# Reading an antibody's interface with a DUF309 protein

The target was a DUF309 domain-containing protein from Paenibacillus.

Target sequence: MRTSYDRLFIRFLKLFNEHRDYYTCHDVMEELWLEEGRKPFYQGLLQVAVGLHHWHHRNTAGAIKLWEAALHKLAPYPDICMGIELGIVRVETALLLEIVSSEEGAQAEPRDITIPIIDVELMQLVSLDDIDLSLD

Starting antibody Fv, with each chain numbered sequentially: VH: QVQLVQSGAEVKKPGASVKVSCKASGYTSTNYIINWMRQAPGQGLEWMGWINLNSGDTTYADKFQGRVTFTLDTSISTAYMELSRLRSDDTAVYYCARSPPYTGSGPLHKWGQGTLVTVSS VL: DVVMTQSPLSLPVTLGQPASISCRSSQSLVKEDNIIKLHWYLQKPGQSPQLLIYLYSVRHWGVPDRFSGSGSGTDFTLKISRVEAEDVGVYYCMQTTQLPYTFGQGTKLEIK

A model of the two together, with the target as the first chain:
Amino acid sequence: MRTSYDRLFIRFLKLFNEHRDYYTCHDVMEELWLEEGRKPFYQGLLQVAVGLHHWHHRNTAGAIKLWEAALHKLAPYPDICMGIELGIVRVETALLLEIVSSEEGAQAEPRDITIPIIDVELMQLVSLDDIDLSLD
Amino acid sequence: QVQLVQSGAEVKKPGASVKVSCKASGYTSTNYIINWMRQAPGQGLEWMGWINLNSGDTTYADKFQGRVTFTLDTSISTAYMELSRLRSDDTAVYYCARSPPYTGSGPLHKWGQGTLVTVSS
Amino acid sequence: DVVMTQSPLSLPVTLGQPASISCRSSQSLVKEDNIIKLHWYLQKPGQSPQLLIYLYSVRHWGVPDRFSGSGSGTDFTLKISRVEAEDVGVYYCMQTTQLPYTFGQGTKLEIK
């Protein structure tokens, strides 16, 4: 199946939104980042995911460092980018960064972020099983 | 602790100027925007403008253009709002507030405690 | 300028009952390549405003799940599924989609 979106990007969104498998998001998005010439967009999203992984495993210092780097990389991109609402992801990540950096928030239960998908083709592709994605 | 602490209440005569300070503490980044609002007694909130702490860029609402100036002292993490040629209808509580870092026009999630400015003859 | 119009301006509610506040913009808040930047605040008596809902539907950290936001284009709604005594205050919507940023007039919520 040929699409407007790279198979790795589709798989990243599925891992992030549906499975909450932030660890595997790292590997998938690192491969995509290298394929795409190390564009900051992909590394920024990777760092959002890896920061969530660290937070869920009680490494708040790691989460803080990664989220600051992610926000710096993602700041120049438009709010709607690559079929997703990146603006929402940036705001949520920035709020989590401030919460986790505070004394009150350092004890907070970890949360998830959902990456909102606005492009209809991308929504449909992310809803497919992994077997269907591999048919190309 | 992330906080915005404003200077204390002021009483001014018409024609004077007032300068309100807003000190940020507990923040590790300067890549955000400080917005200024006011609220006259018994009234709603009114946006006056913002200053970007990273670039120093300012935007003023048209109503205040020419009377208000926003400045920074980055060495002490403090933003200032100066309003000149005060009138009695400038009597209000003045608030600073900020969005999360790197979000630009994001929500105002942190607010200062407010500064009452009373303008009376 | 985008005018934000709230209704009702005064909202007496029986404790434990639902409440709904409407906010309408004079222009669509849907802009090219931007997200809808409509936010809700509560100003409790004697306090500064506090963020409740951002980006019209996302609940801020620490806000009880009885608060929800929804809307589209020009019409936005804040709902409280079961009003509690601590919910008393003035509710404001705010748009930050375009300059100048603007607030609604406020809705004063009171317990009957």

All structures and binding outcomes here were predicted from computer-built interfaces, not measured.

## CDR-H3 and the light-chain contacts

The first variant combined heavy P100I and H109R. The proline had rested on target A94 and L95, while the histidine lay against L95 and hydrogen-bonded to E98. The model said the pair greatly weakened the interface, so the starting design remained the incumbent, the best so far. No reliable binding pose emerged, leaving the cause unclear.

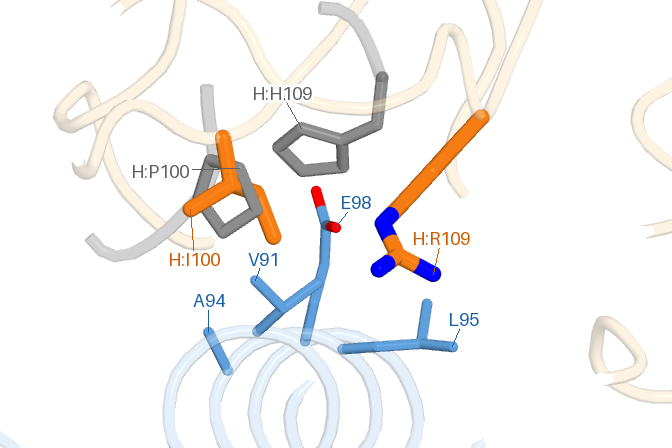
Heavy P100I and H109R are shown with target V91, A94, L95 and E98, with old side chains gray, new ones orange and target residues blue. These views use one predicted model apiece and draw its polar contacts as dashes; the text follows the consensus of the predictions, so the two can differ.

Heavy P107E and light W61Q replaced a proline touching target V91 and a tryptophan covering target I99, A108 and R111. My read of the prediction was a probable large loss in affinity. The antibody could not be placed with confidence. Putting polar groups on mostly nonpolar contacts may have been costly.

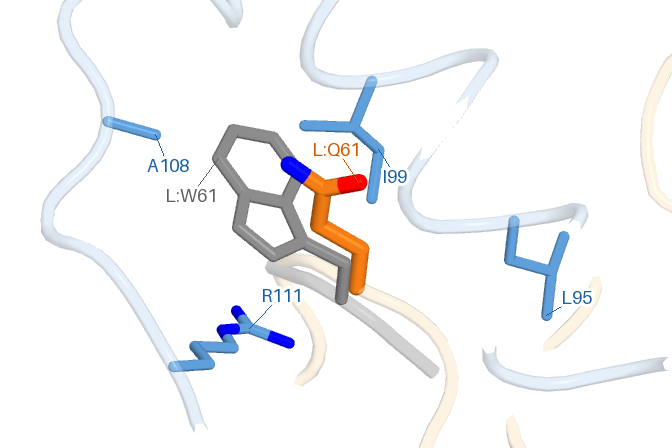
Light W61Q is overlaid on the incumbent's pose near target L95, I99, A108 and R111.

Next came light D33V, N34Y, Y54H and L55I. D33 had formed backbone hydrogen bonds with target D79 and I80, which N34 only grazed. Y54 had covered target V91, E92 and L95, and L55 had met I88 and V91. In the run's predictions, the set appeared to compromise binding severely. Light V33 kept the backbone bonds and I55 kept its partners, while H54 hydrogen-bonded to target E92 but left V91. Reduced cover of that valine may have contributed.

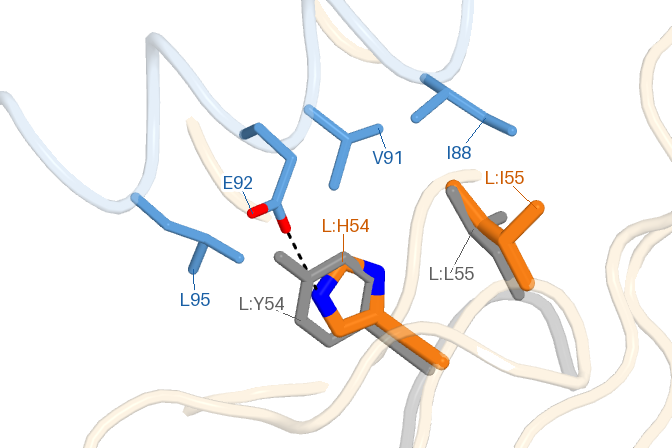
Light Y54H and L55I are shown with target I88, V91, E92 and L95.

Heavy P101W, at a contact with target E98, accompanied light D33T and N34F, beside target D79 and I80, and light W61F, on the target's I99 patch. Following these mutations, the complex was predicted to be far less stable. Without a dependable pose, no single change could be blamed.

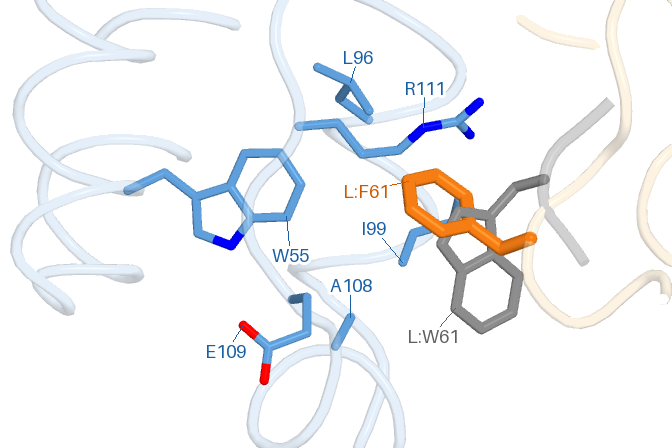
Light W61F is shown among target W55, L96, I99, A108, E109 and R111.

Heavy Y102F removed the hydroxyl from a ring touching target L71 and H72, and light Y54D replaced the ring over target V91, E92 and L95. In this variant, the antibody's modelled hold was much weaker. Its pose was uncertain, though an aspartate near acidic target E92 could plausibly have added repulsion while sacrificing packing.

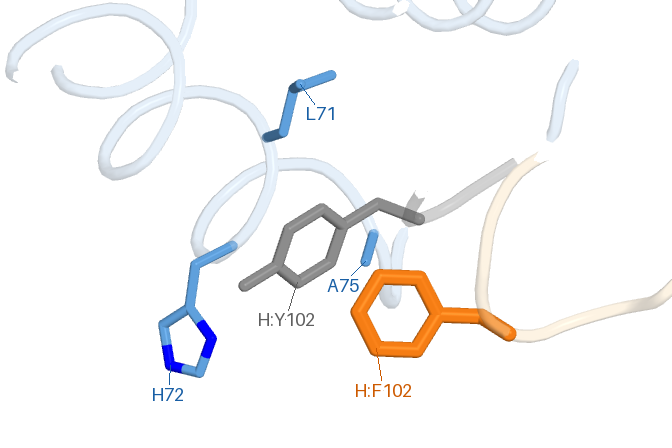
Heavy Y102F is overlaid on the incumbent's pose beside target L71, H72 and A75.

## CDR-L1 and the surrounding loops

Heavy Y27W altered a residue that grazed target E98, while light D33Y altered the backbone partner of target D79 and I80. Predicted binding stayed about where it was, and the incumbent was kept. Heavy W27 found no steady contact, and light Y33 preserved the hydrogen bonds. Because those bonds used main-chain atoms, they could apparently survive very different side chains.

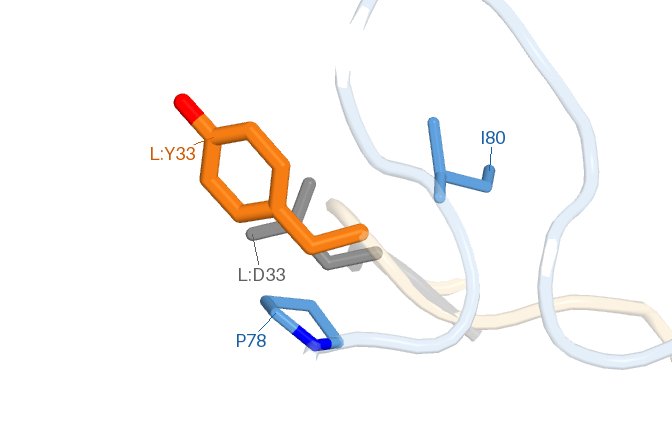
Light D33Y is shown beside target P78 and I80.

Light D33N and N34Q changed that same backbone partner and its neighbor, which had only brushed target D79 and I80. The model said the pair strengthened the interface, and this variant became the incumbent. The contacts were essentially unchanged and did not explain the gain. Removing a negative charge near target D79 might have helped, but the D33Y variant had also removed it without a net benefit.

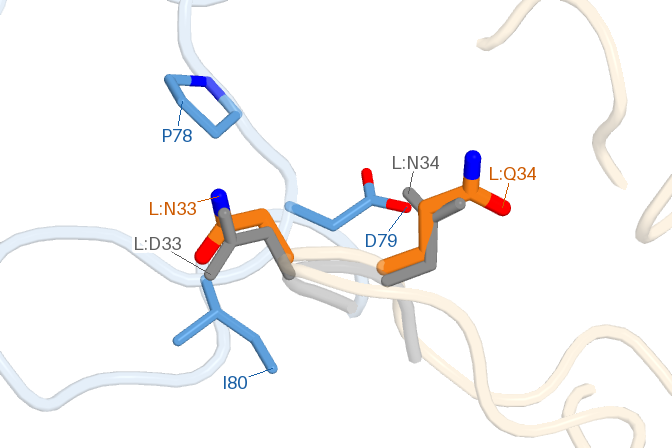
Light D33N and N34Q are shown with target P78, D79 and I80.

Heavy R98D reversed the charge of a residue salt-bridged to target E98, and heavy Y102R replaced the ring on target L71 and H72. I read the prediction as a probable loss in affinity. Heavy R102 kept those partners, but heavy D98 now faced a like charge, a likely source of repulsion. Elsewhere, light N33 lost its backbone bond to target D79.

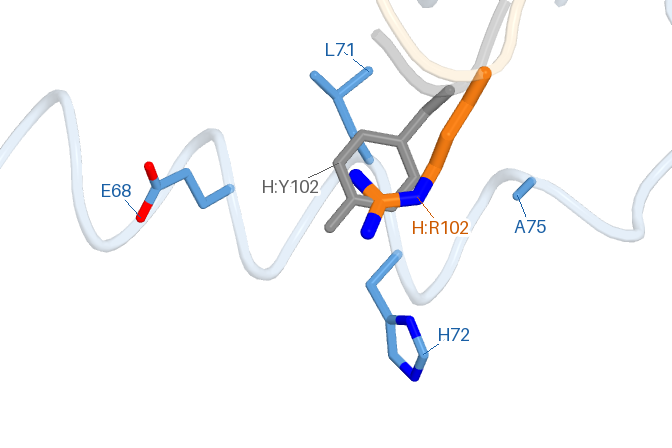
Heavy Y102R is shown with target E68, L71, H72 and A75.

Heavy N31K and I33Y, at positions without steady target contact, joined light N33G and Q34T beside target D79 and I80. Per the run, the combination appeared to compromise predicted binding. The heavy positions remained unengaged and light T34 stayed marginal, while light G33 lost the backbone bonds. Glycine's flexibility may have loosened the loop shape that supported them.

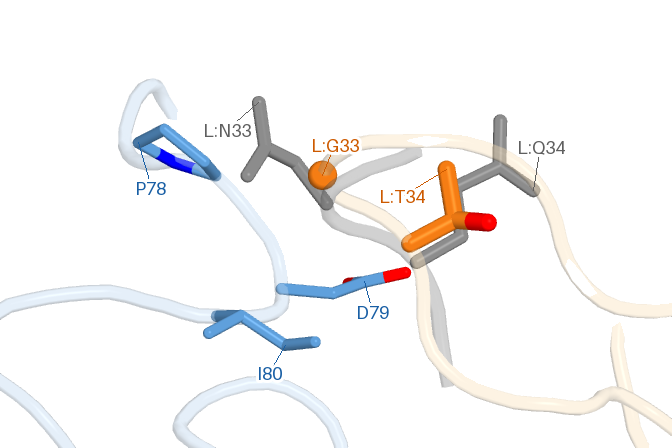
Light N33G and Q34T are shown beside target P78, D79 and I80.

## CDR-L2 and the CDR1 loops

Light Y54N replaced the ring by target V91, and light W61T replaced one spanning target W55, L96, I99, A108 and R111. Following the pair, the modelled complex was far less stable. Light N54 only skimmed target V91 and E92, and T61 scarcely reached target R111. These small polar side chains probably could not fill the space the rings had occupied.

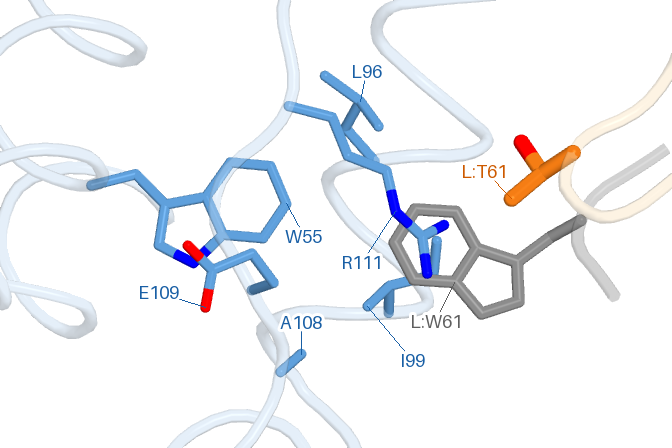
Light W61T is shown among target W55, L96, I99, A108, E109 and R111.

Heavy T28H changed a hydrogen-bond partner of target E68. Light I35H changed a residue that lay against target D79, E85, G87 and I88, with a backbone hydrogen bond to D79. In this variant, the predicted hold was stronger, and both mutations entered the incumbent. Light H35 kept those contacts and added hydrogen bonds to the backbone of target G87 and I88, which isoleucine's side chain cannot make. Heavy H28 lost steady contact, while heavy Q1 and Y27 reached target E104 and S101. The new bonds may have helped, but contacts shifted too widely to assign credit.

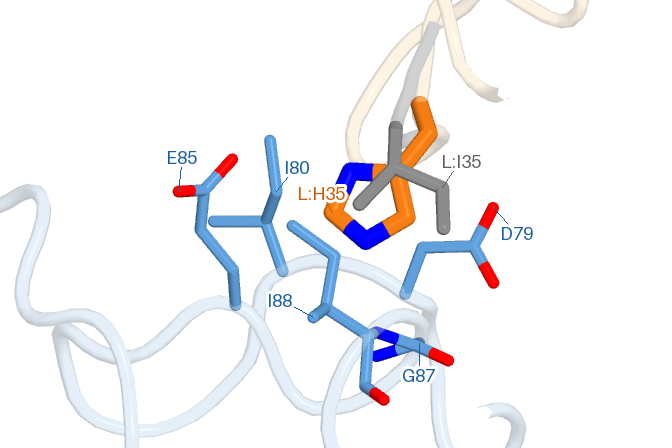
Light I35H is shown with target D79, I80, E85, G87 and I88.

Heavy G26Q, at a glancing contact with target S101 and S102, came with light W61I. The tryptophan now covered target E92, L95, L96, I99, R111 and I113. Predicted binding went down. Heavy Q26 made no lasting contact, and light I61 retained only target L95 and I99, suggesting that this patch needed breadth as well as hydrophobicity.

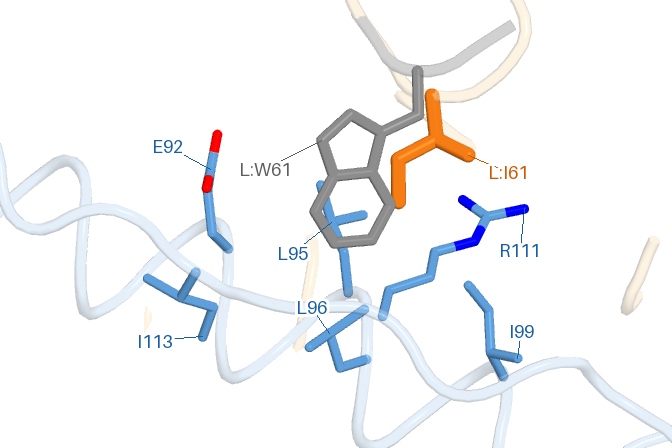
Light W61I is shown with target E92, L95, L96, I99, R111 and I113.

Heavy K110E reversed a charge at the fringe of target E98, and light V58A shortened a side chain resting on target I88. The model said the pair greatly weakened the interface. Neither new residue held a contact, and light W61 lost target E92 and I113. Lost packing, added negative charge near target E98, or both could have been responsible.

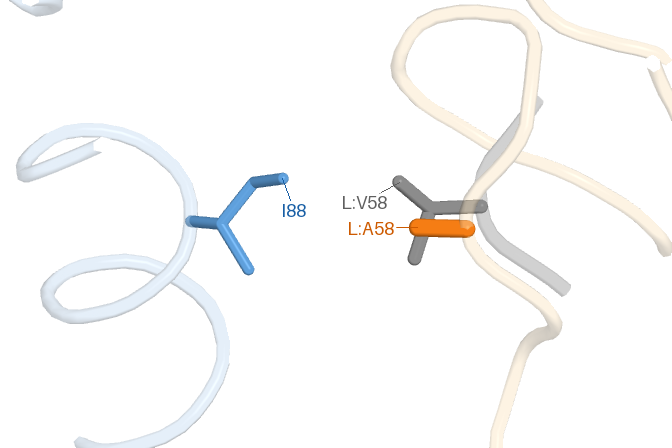
Light V58A is shown beside target I88.

## CDR-H3 and its neighbors along the target helix

Heavy Y27N and T103M were combined with light Y54H and L55F. Heavy Y27 had touched target L97 and S101, heavy T103 and light Y54 had shared target V91, and light L55 had grazed target I88. My read of the model was a probable large drop in affinity. Heavy M103 added target R90, and both new light residues met V91, but heavy N27 only brushed S101 and light W61 lost I113. The added packing apparently failed to offset the other changes.

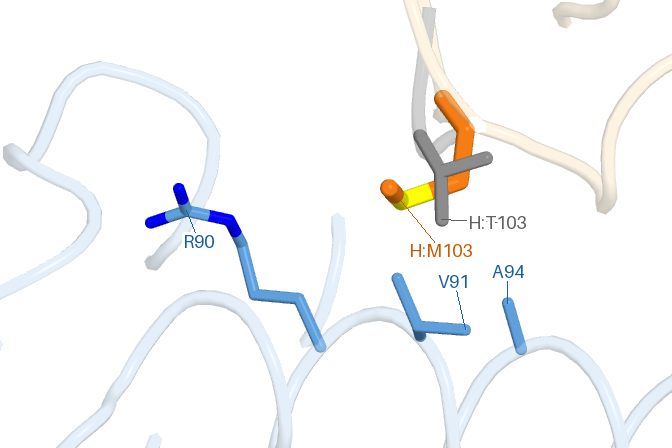
Heavy T103M is shown with target R90, V91 and A94.

Heavy P100F and H109N changed the contacts with target A94, L95 and E98. Alongside them, light N33D and H35L changed residues hydrogen-bonded to target D79, I80, G87 and I88. In the run's predictions, binding appeared severely compromised. Heavy F100 traded target L95 for E98, while heavy N109 kept its bond to E98 but no longer packed against it. Light L35 lost the histidine's bonds to target G87 and I88, and light D33 kept its backbone bonds but restored a negative charge near target D79. Any of these might have contributed.

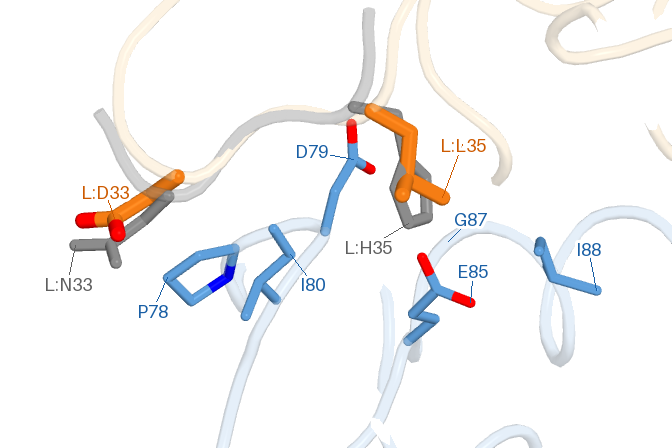
Light H35L and N33D are shown with target P78, D79, I80, E85, G87 and I88.

Heavy P100F and light H35L were then combined with heavy P101L and light H60F. Heavy P101 had touched target A94 and E98, and light H60 had touched target L95. Following these mutations, the complex was predicted to be more stable, and all four entered the incumbent. Heavy F100 spanned target A94, L95 and E98, light F60 stayed on L95, and light L35 added I80. Heavy L101 made no steady contact, but heavy Y32 gained a hydrogen bond to target E98.

Better nonpolar packing around target L95 was a plausible reason. Yet P100F and H35L had also appeared in the preceding variant, so the outcome depended on the mutations that accompanied them.

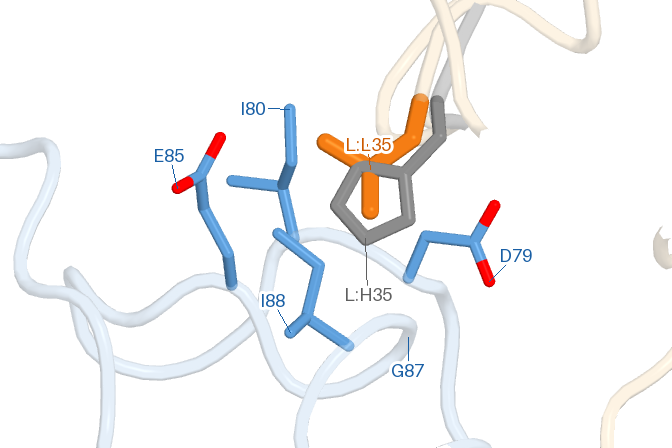
Light H35L is shown with target D79, I80, E85, G87 and I88.

Heavy H109Y changed a hydrogen-bond partner of target E98, and light W61T replaced the ring covering the patch around target L96 and I99. Computed binding went down, and the incumbent stood. Heavy Y109 kept the bond and added packing on target L95 and E98, although heavy Y32 and F100 lost their contacts with E98. Light T61 only grazed target R111. Losing the tryptophan's broad surface was a likely cost, though it was never tested alone.

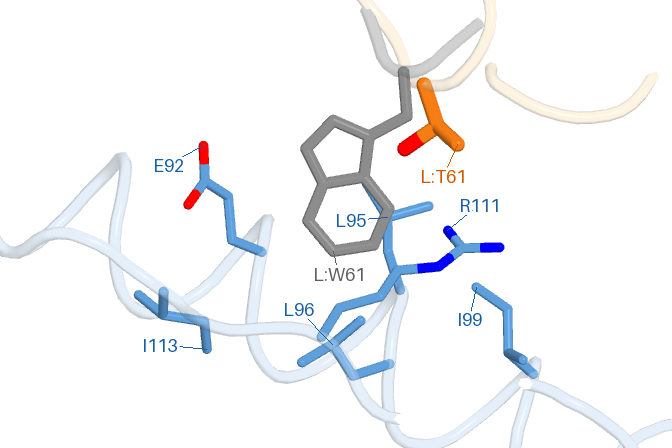
Light W61T is shown with target E92, L95, L96, I99, R111 and I113.

## The whole interface

The best design carried heavy T28H, P100F and P101L with light D33N, N34Q, I35L and H60F. It was predicted to bind far better than the starting antibody, with a confidently modelled interface.

Final sequence: VH: QVQLVQSGAEVKKPGASVKVSCKASGYHSTNYIINWMRQAPGQGLEWMGWINLNSGDTTYADKFQGRVTFTLDTSISTAYMELSRLRSDDTAVYYCARSFLYTGSGPLHKWGQGTLVTVSS VL: DVVMTQSPLSLPVTLGQPASISCRSSQSLVKENQLIKLHWYLQKPGQSPQLLIYLYSVRFWGVPDRFSGSGSGTDFTLKISRVEAEDVGVYYCMQTTQLPYTFGQGTKLEIK

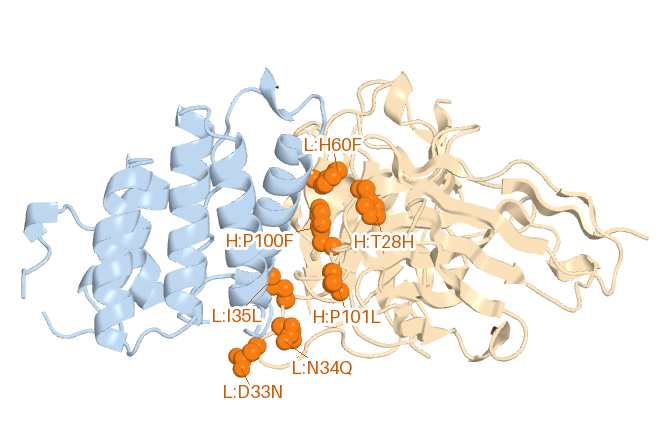
The final complex is shown with the target pale blue, the antibody pale orange and side chains that differ from the start as orange spheres.

The predictions favored broad aromatic cover of the target's helical surface: light Y54 on target V91, heavy F100 and light F60 on L95, and light W61 across the patch around L96, I99 and I113. Light V58 supplied nonpolar packing on target I88, heavy Y102 lay on L71 and A75, and heavy T103 met R90 and V91.

The target's acidic residues were best served by positive charges and hydrogen-bond donors. Heavy R98, Y32 and H109 surrounded target E98, and light K37 paired with target D79. Nearby, the favored design used a neutral asparagine at light 33 for backbone pairing and a leucine at light 35 for packing, where histidine had also served.

The predictions argued against shrinking light Y54, V58 or W61, replacing heavy H109, putting glycine at light 33, or placing acidic side chains near target E98. Because every variant combined mutations, each of these preferences remained an inference.